Target, a cytidylate kinase-like family protein from Staphylococcaceae (possibly one domain of it): MERQYIVFTSEYGSGARLIARKLAETLNIPFYGEEDLLIETAKYLEIDTQVLHNFDQYGEVAEIDTEKIIDGYKAVILNIVRKGPCILMERGADYILRDVCSFLNVYVYAPNITKKIERAVKIAGQSEENAKAFIQQQEQSRAAFYQQYTDITRAELSEYDLCINSDTFTGSALDMSICVDIIKSALQ
Starting binder, a minibinder of 65 residues: MELTIEEKLELKKALEKELKKIYKKAEKKIKESNSGSDADKLVKKLEEIYWDIIDALDDIFGFYI

Computed backbone of the complex, before any changes:
């Protein structure tokens, strides 16, 4: 069966959002980012979006039942995939969809710490002194989501169909096109 | 008063929609005014600028997830 769904999991600063969005435009299918999934899940659960965001990222306000949260993400993601082929970014979509439909599970990483520091300083407003701690916190928050709500170990090679080192391809439209072409080839 | 997450996403998407319209117009004009490999090179540069702006909008609105 041809895979019509793609799930992205990624390191902070890997460029995965750009790759996923460019792929979605190339395939003419919708892209649902982390914020799309967050907002719809908060709406479904009838809780404040900022409260859910803080809980997902930091575990703040421990009065929320984690089982209800993952059930909310499940309901939202199932409704999205019912609408047709799409690309989903993070939020346990790989966990939720594993027993639902065939999808390409893609992990994007970027081992070049210098590029991540530049992004953290230039875009996220961090000092060079604090940038490494900020990057570590971003990775901890990504891991915390999966630890709270799933049995999936992030960044484990066996969890993914395709793992892309984006450092070789970052910094230009040509580089992003190569990543997109690789993923398109894997969709066959 | 600070924008909510929902208001930030709505504004970002509205800006992206208008940017895409501008990008597609420019792409069409380049293809109509140039030929072959010259058009291809200009379109690739335009695309690079387009995606750089998309990346910046993600960052401006705090979507560095």

The structures below are modelled, and every statement about binding rests on computation, not on experiment.

## Mutant 1: A26G

The substitution A26G falls in the binder's first helix. Ala26 has no steady contact with the target, so this mutant removes one small methyl group from a position outside the interface.

Predicted affinity is essentially unchanged, and the working design keeps Ala26. Gly26 touches nothing on the target either. A few contacts appear elsewhere, among them the binder's Tyr64 against the target's Tyr12, but they bring no predicted gain. The likely reason for the flat result is simply that neither residue meets the target.

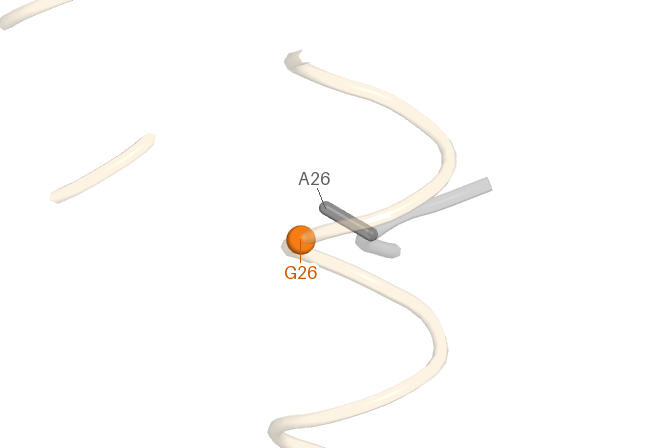
Close-up of A26G, with the old side chain in gray and the new residue in orange; the target's residues would be blue, but none is close enough to be drawn. In every panel, a dashed line is a polar contact in that particular model; the discussion ignores those that don't recur across predictions.

## Mutant 2: K13E and E48D

K13E reverses a charge in helix 1, where Lys13 forms a salt bridge with the target's Asp36. E48D shortens an acidic side chain in helix 2 that has no steady partner on the target.

The modelled interaction stays about as strong as before, so neither substitution is carried forward. Glu13 now sits near Asp36 with the same negative charge, and Asp48 remains without a contact. Losing an attraction and gaining a repulsion would ordinarily be expected to hurt. That it does not suggests that the Lys13 salt bridge contributes little here, though the paired E48D could be masking a small cost.

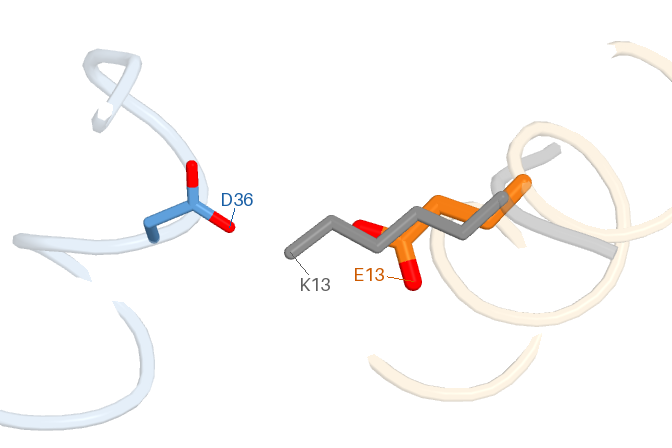
Close-up of K13E beside the target's Asp36.

## Mutant 3: E16D and K20P

Both substitutions are in helix 1. E16D shortens Glu16, which forms a salt bridge with the target's Arg21. K20P replaces Lys20, which forms a salt bridge with the target's Glu25.

Predicted affinity is lower, and the working design retains Glu16 and Lys20. Asp16 still pairs with Arg21 but also lies near the target's Glu35, a like charge. Pro20 has no steady contact with the target. Proline carries no charge, so the loss of the link to Glu25 is a plausible part of the cost, but the two changes came together and their shares cannot be separated.

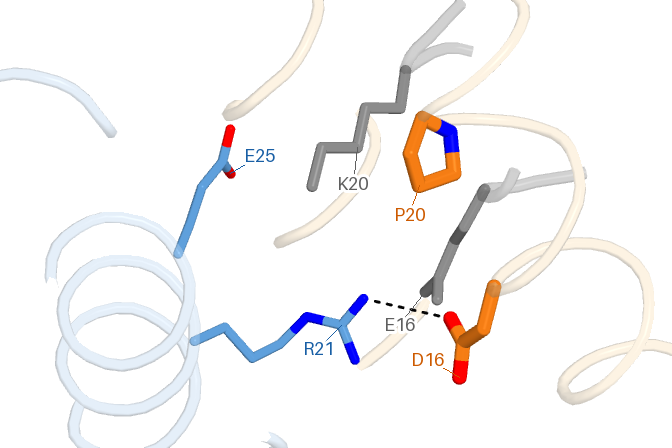
Close-up of E16D and K20P near the target's Arg21 and Glu25.

## Mutant 4: E47D

E47D is a single substitution in helix 2. Glu47 forms a salt bridge with the target's Lys22, and aspartate offers the same charge on a side chain one carbon shorter.

The modelled interaction neither strengthens nor weakens noticeably, and Glu47 stays in the working design. Asp47 keeps the salt bridge with Lys22. Since the charge is preserved and the partner is still reached, the similar result makes chemical sense. Elsewhere, the binder's Tyr50 loses its hydrogen bond to the target's Glu25, without a visible penalty.

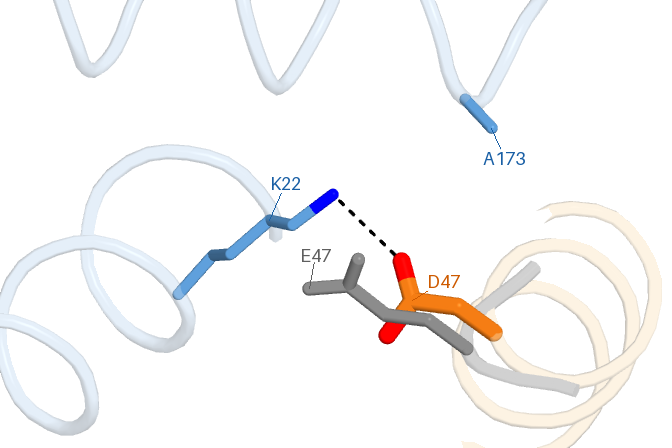
Close-up of E47D with the target's Lys22 and Ala173.

## Mutant 5: F63L

F63L changes the loop that ends the binder. Phe63 packs its aromatic ring against the target's Glu35, an acidic residue that offers a ring little hydrophobic surface.

Predicted affinity is higher, and Leu63 enters the working design. The smaller, aliphatic side chain packs on both Glu35 and the target's His53, while the backbone at position 63 makes a hydrogen bond to Glu35. The neighboring Tyr64 gains a backbone hydrogen bond to the target's Arg17, and Ile65 now packs on the target's Phe134. Because this substitution stands alone, the gain can be assigned to it. A less bulky residue probably lets the loop settle more closely, even though the binder's Lys12 gives up its salt bridge with Glu35.

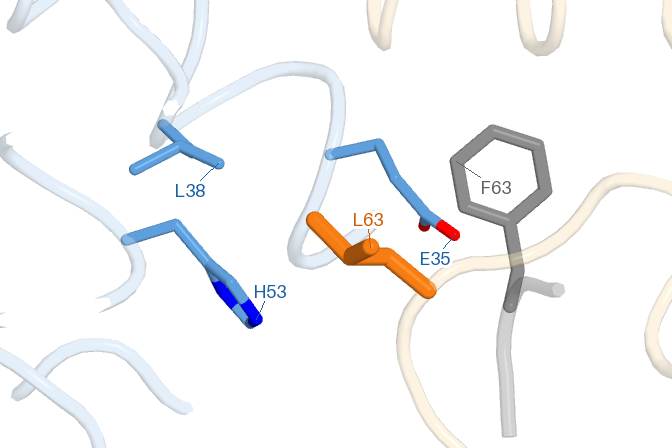
Close-up of F63L against the target's Glu35, Leu38 and His53.

## Mutant 6: E16K

E16K returns to helix 1 and reverses the charge at position 16. Glu16 forms a salt bridge with the target's Arg21.

The modelled interaction gets weaker, so Glu16 remains. Lys16 now places a positive charge near the positive Arg21, and repulsion there is the likely reason. The binder's Ile5 also loses its packing on the target's Leu38 and Ile39, while Lys12 regains its salt bridge with Glu35. As a lone substitution, E16K gives clear predicted evidence that a positive charge is unfavorable at this position.

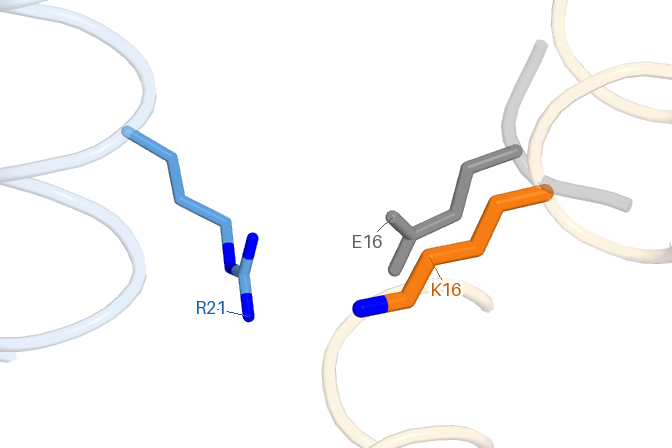
Close-up of E16K facing the target's Arg21.

## Mutant 7: I5M and D55Y

I5M alters the start of helix 1, where Ile5 packs on the target's Leu38, Ile39, Thr49 and Gln50. D55Y alters helix 2, where Asp55 packs on the target's Leu18 and forms a salt bridge with its Arg119.

Predicted affinity drops, and the working design keeps Ile5 and Asp55. Met5 packs on Thr49, Gln50 and His53 but no longer on Leu38 or Ile39. Tyr55 still touches Leu18 and Arg119, now with a hydrogen bond in place of the salt bridge. The loss of hydrophobic contact at position 5 and of a charge pair at position 55 could each contribute; this mutant does not show which matters more.

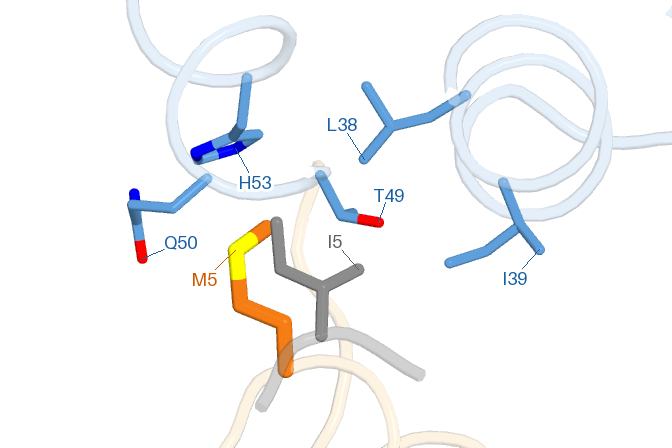
Close-up of I5M near the target's Leu38, Ile39, Thr49, Gln50 and His53.

## Mutant 8: D59N and I65P

D59N replaces a charged side chain near the end of helix 2 with a neutral amide. In the working design Asp59 packs on the target's Ile123. I65P changes the binder's last residue, Ile65, which packs on the target's Tyr12, Phe134 and Gln138 and makes a backbone hydrogen bond to its Arg142.

This time the modelled interaction becomes stronger, and both substitutions are carried forward. Asn59 keeps its packing on Ile123 and adds a hydrogen bond from its side chain to that residue's backbone. Pro65 preserves every listed contact of Ile65. The new polar contact of Asn59 is an appealing explanation, but since the two arrive together, Pro65 may share in the gain.

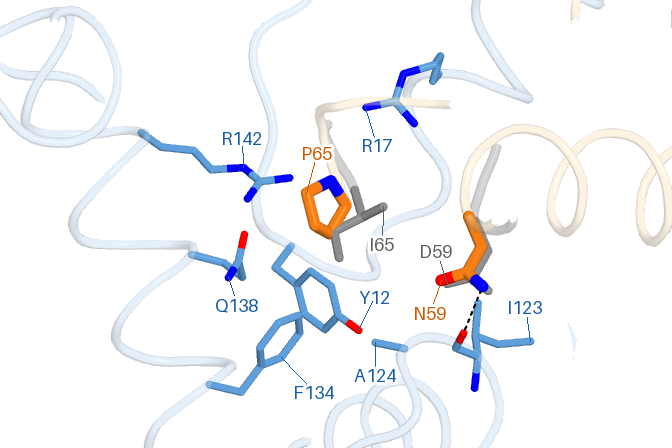
Close-up of D59N and I65P among the target's Tyr12, Arg17, Ile123, Ala124, Phe134, Gln138 and Arg142.

## Mutant 9: E27K and L63P

E27K reverses a charge in helix 1 at a residue with no steady target contact. L63P replaces Leu63 in the loop, which packs on the target's Glu35 and His53 and makes a backbone hydrogen bond to Glu35.

Predicted affinity holds level, and the working design keeps Glu27 and Leu63. Lys27 still makes no steady contact. Pro63 packs on the same two target residues, but its backbone hydrogen bond now goes to His53 instead of Glu35. Retained nonpolar packing probably accounts for the similar result.

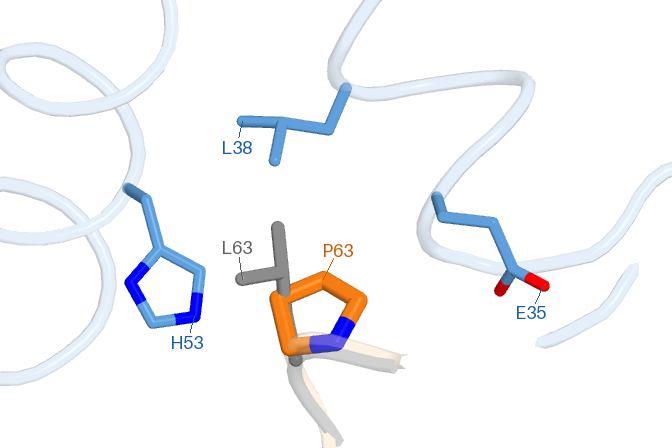
Close-up of L63P with the target's Glu35, Leu38 and His53.

## Mutant 10: D58H and G62S

D58H exchanges an acidic side chain in helix 2 for an aromatic one that can also hydrogen bond. Asp58 forms a salt bridge with the target's Arg17. G62S gives a side chain to loop residue Gly62, which only grazes the target's Glu35.

The mutant has a higher predicted affinity, and both substitutions join the working design. His58 packs on Arg17 and hydrogen bonds to it, while Ser62 forms a hydrogen bond to Glu35. Two polar contacts that suit their partners may explain the gain, although the mutant does not divide the credit. The improvement comes despite the loss of salt bridges from the binder's Lys12 to Glu35 and from Lys20 to Glu25.

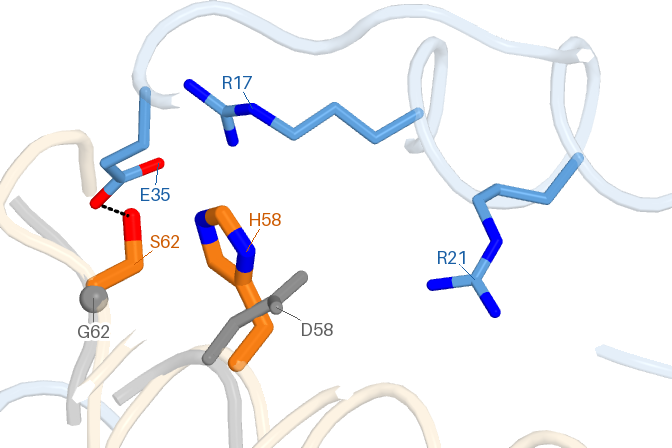
Close-up of D58H and G62S near the target's Arg17, Arg21 and Glu35.

## Mutant 11: D55E and H58Y

D55E lengthens the acidic side chain that packs on the target's Leu18 and pairs with its Arg119. H58Y replaces His58, which packs on and hydrogen bonds to the target's Arg17, with a larger aromatic residue.

The modelled interaction weakens, leaving Asp55 and His58 in place. Yet Glu55 and Tyr58 reproduce the contacts of the residues they replace. The only listed loss is the packing of the binder's Tyr64 on the target's Leu38. The contacts at the two changed positions therefore do not explain the result; the added size of one or both side chains may be poorly accommodated.

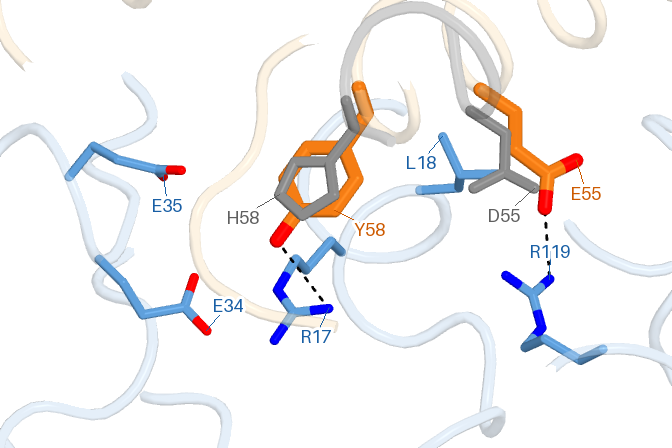
Close-up of D55E and H58Y near the target's Arg17, Leu18, Glu34, Glu35 and Arg119.

## Mutant 12: K31E and L63P

K31E reverses the charge of a helix 1 residue with no steady target contact. L63P is tested again, now in a working design where Leu63 packs on the target's His53 and its backbone hydrogen bonds to Glu35.

There is no meaningful shift in predicted affinity, so Lys31 and Leu63 stay. Glu31 remains without a partner. Pro63 keeps the packing on His53 but lacks the hydrogen bond to Glu35. Additional packing by the binder's Ile5 and Glu6 on the target may offset that loss.

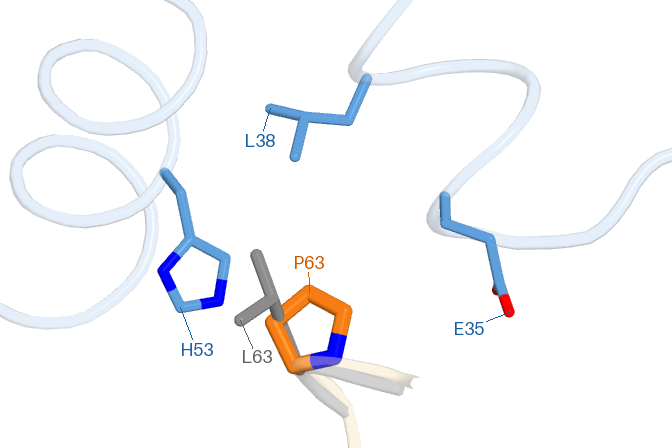
Close-up of L63P beside the target's Glu35, Leu38 and His53.

## Mutant 13: E6P and E48D

E6P is near the start of helix 1, where Glu6 packs on the target's Ile39 and hydrogen bonds to its Thr49. E48D, in helix 2, shortens a residue with only marginal contact with the target's Ala173 and Leu174.

The modelled interaction is about equal to that of the working design, which keeps both glutamates. Pro6 still packs on Ile39 but has no hydrogen bond to Thr49, and Asp48 makes no steady contact. The packing that remains at position 6 may be enough to hold the prediction steady.

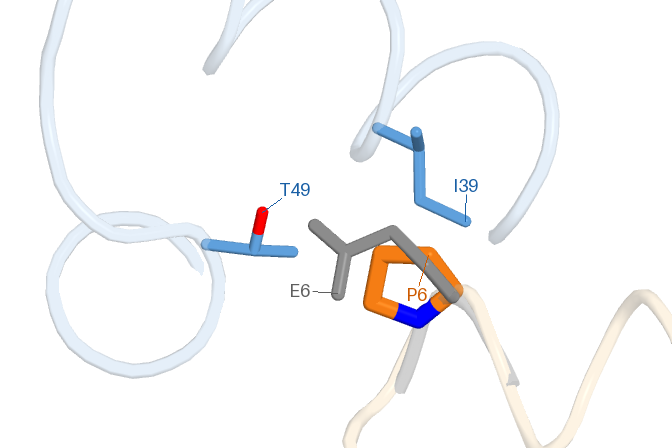
Close-up of E6P with the target's Ile39 and Thr49.

## Mutant 14: I5V and P65W

I5V trims Ile5, which packs on the target's Ile39, Thr49 and Gln50. P65W enlarges the binder's last residue: Pro65 packs on the target's Tyr12, Phe134 and Gln138, with backbone hydrogen bonds to Arg17 and Arg142.

Predicted affinity falls, and neither substitution is adopted. Val5 loses contact with Gln50, as its smaller size might lead one to expect. Trp65 retains all the contacts of Pro65 and adds the target's Ala124, so its own contacts do not account for the decline. The binder's Tyr64 does lose its backbone hydrogen bond to Arg17, but the separate effects remain unresolved.

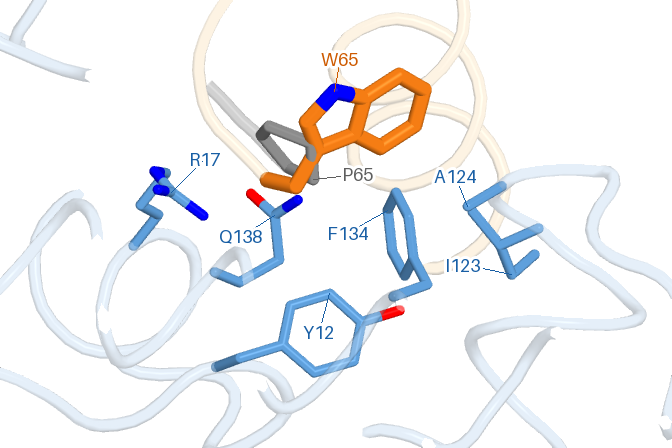
Close-up of P65W among the target's Tyr12, Arg17, Ile123, Ala124, Phe134 and Gln138.

## Mutant 15: K20R and P65E

K20R keeps a positive charge in helix 1, where Lys20 makes only slight contact with the target's Glu25. P65E puts an acidic side chain at the binder's end, in place of the Pro65 that packs on the target's Tyr12, Phe134 and Gln138.

The outcome is a weaker modelled interaction, and the working design retains Lys20 and Pro65. Arg20 packs on Glu25 and forms a salt bridge with it. Glu65 gains salt bridges with the target's Arg119 and Arg142 and a hydrogen bond to the backbone of Gly13, but loses the packing on Phe134 and Gln138. A charged side chain is a poor substitute for nonpolar contact with an aromatic ring, which may outweigh the new polar links.

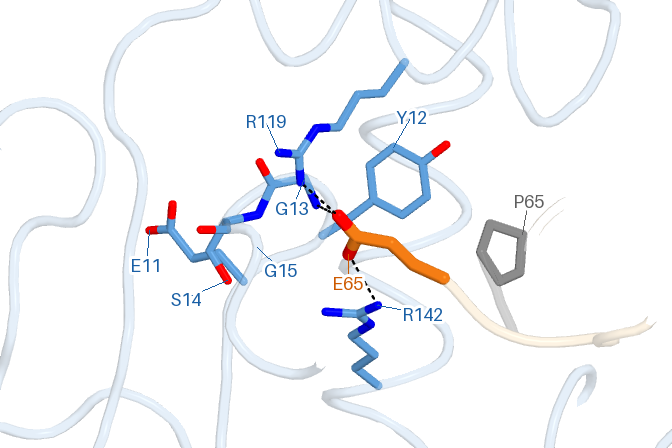
Close-up of P65E near the target's Glu11, Tyr12, Gly13, Ser14, Gly15, Arg119 and Arg142.

## Mutant 16: K44Q and E47D

Both substitutions are in helix 2. K44Q neutralizes Lys44, which has only a fleeting contact with the target's Leu174. E47D again shortens the partner of the target's Lys22.

Predicted affinity barely moves, and Lys44 and Glu47 are kept. Gln44 has no steady contact, while Asp47 maintains the salt bridge with Lys22. Preserving that charge pair probably matters more than the exact length of the acidic side chain.

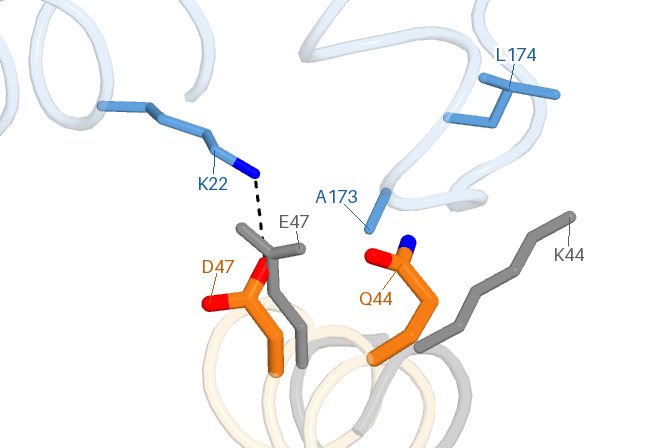
Close-up of K44Q and E47D near the target's Lys22, Ala173 and Leu174.

## Mutant 17: E6P

E6P now appears by itself. Glu6 packs on the target's Ile39 and hydrogen bonds to its Thr49.

The prediction is again nearly level, and Glu6 remains in the working design. Pro6 keeps the contact with Ile39 and loses the hydrogen bond, while the binder's Ile5 gains packing on Leu38. With no second substitution involved, the result suggests that the polar link to Thr49 is dispensable in the model.

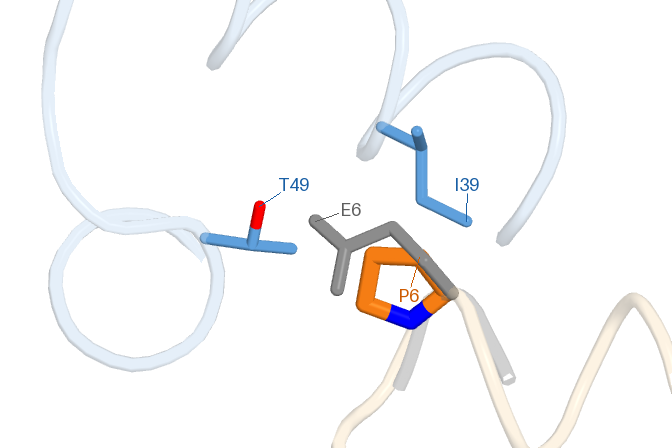
Close-up of E6P with the target's Ile39 and Thr49.

## The best design

The best design is the one produced by D58H and G62S, which also carries F63L, D59N and I65P. Its predicted affinity is far higher than that of the starting binder, and its modelled interface is confident.

Best binder: MELTIEEKLELKKALEKELKKIYKKAEKKIKESNSGSDADKLVKKLEEIYWDIIDALHNIFSLYP

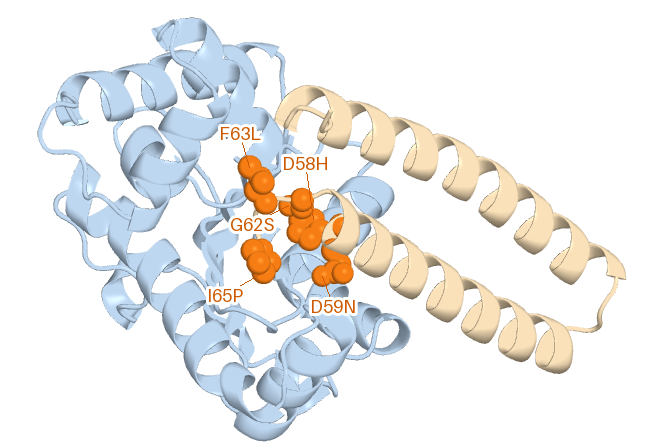
The whole complex, with the target in pale blue, the binder in pale orange, and the side chains that differ from the start shown as orange spheres.

## What this target wants from a binder

The predictions favor a binder whose two helices match the target's charges and whose final loop packs closely. Position 16 should be acidic, facing Arg21: lysine there is unfavorable on its own. Position 47 should also be acidic, to pair with Lys22, but aspartate and glutamate serve about equally well.

At position 5, isoleucine is the favored nonpolar residue near Ile39 and Thr49. Methionine and valine both appear in weaker mutants, though never alone. Asp55, which meets Leu18 and Arg119, is likewise worth keeping, with the same doubt about its tyrosine and glutamate replacements. Histidine at 58 and serine at 62 arrive together in a stronger mutant, offering polar contacts to Arg17 and Glu35. Asn59 suits the backbone of Ile123, but shares its gain with Pro65.

In the loop, leucine at 63 is clearly preferred over phenylalanine, and proline is tolerated there in both combinations tested. Position 65 favors compact, nonpolar proline against Tyr12, Phe134 and Gln138; tryptophan and glutamate are both best avoided, although each was tested with another change.

Not every contact deserves protection. Glu6 can become proline at little predicted cost, and the salt bridge of Lys13 appears expendable. Changes at positions 26, 27 and 31, which do not touch the target, bring no predicted benefit. The broader lesson is to count fit as well as contacts: a new salt bridge does not necessarily repay the loss of good packing.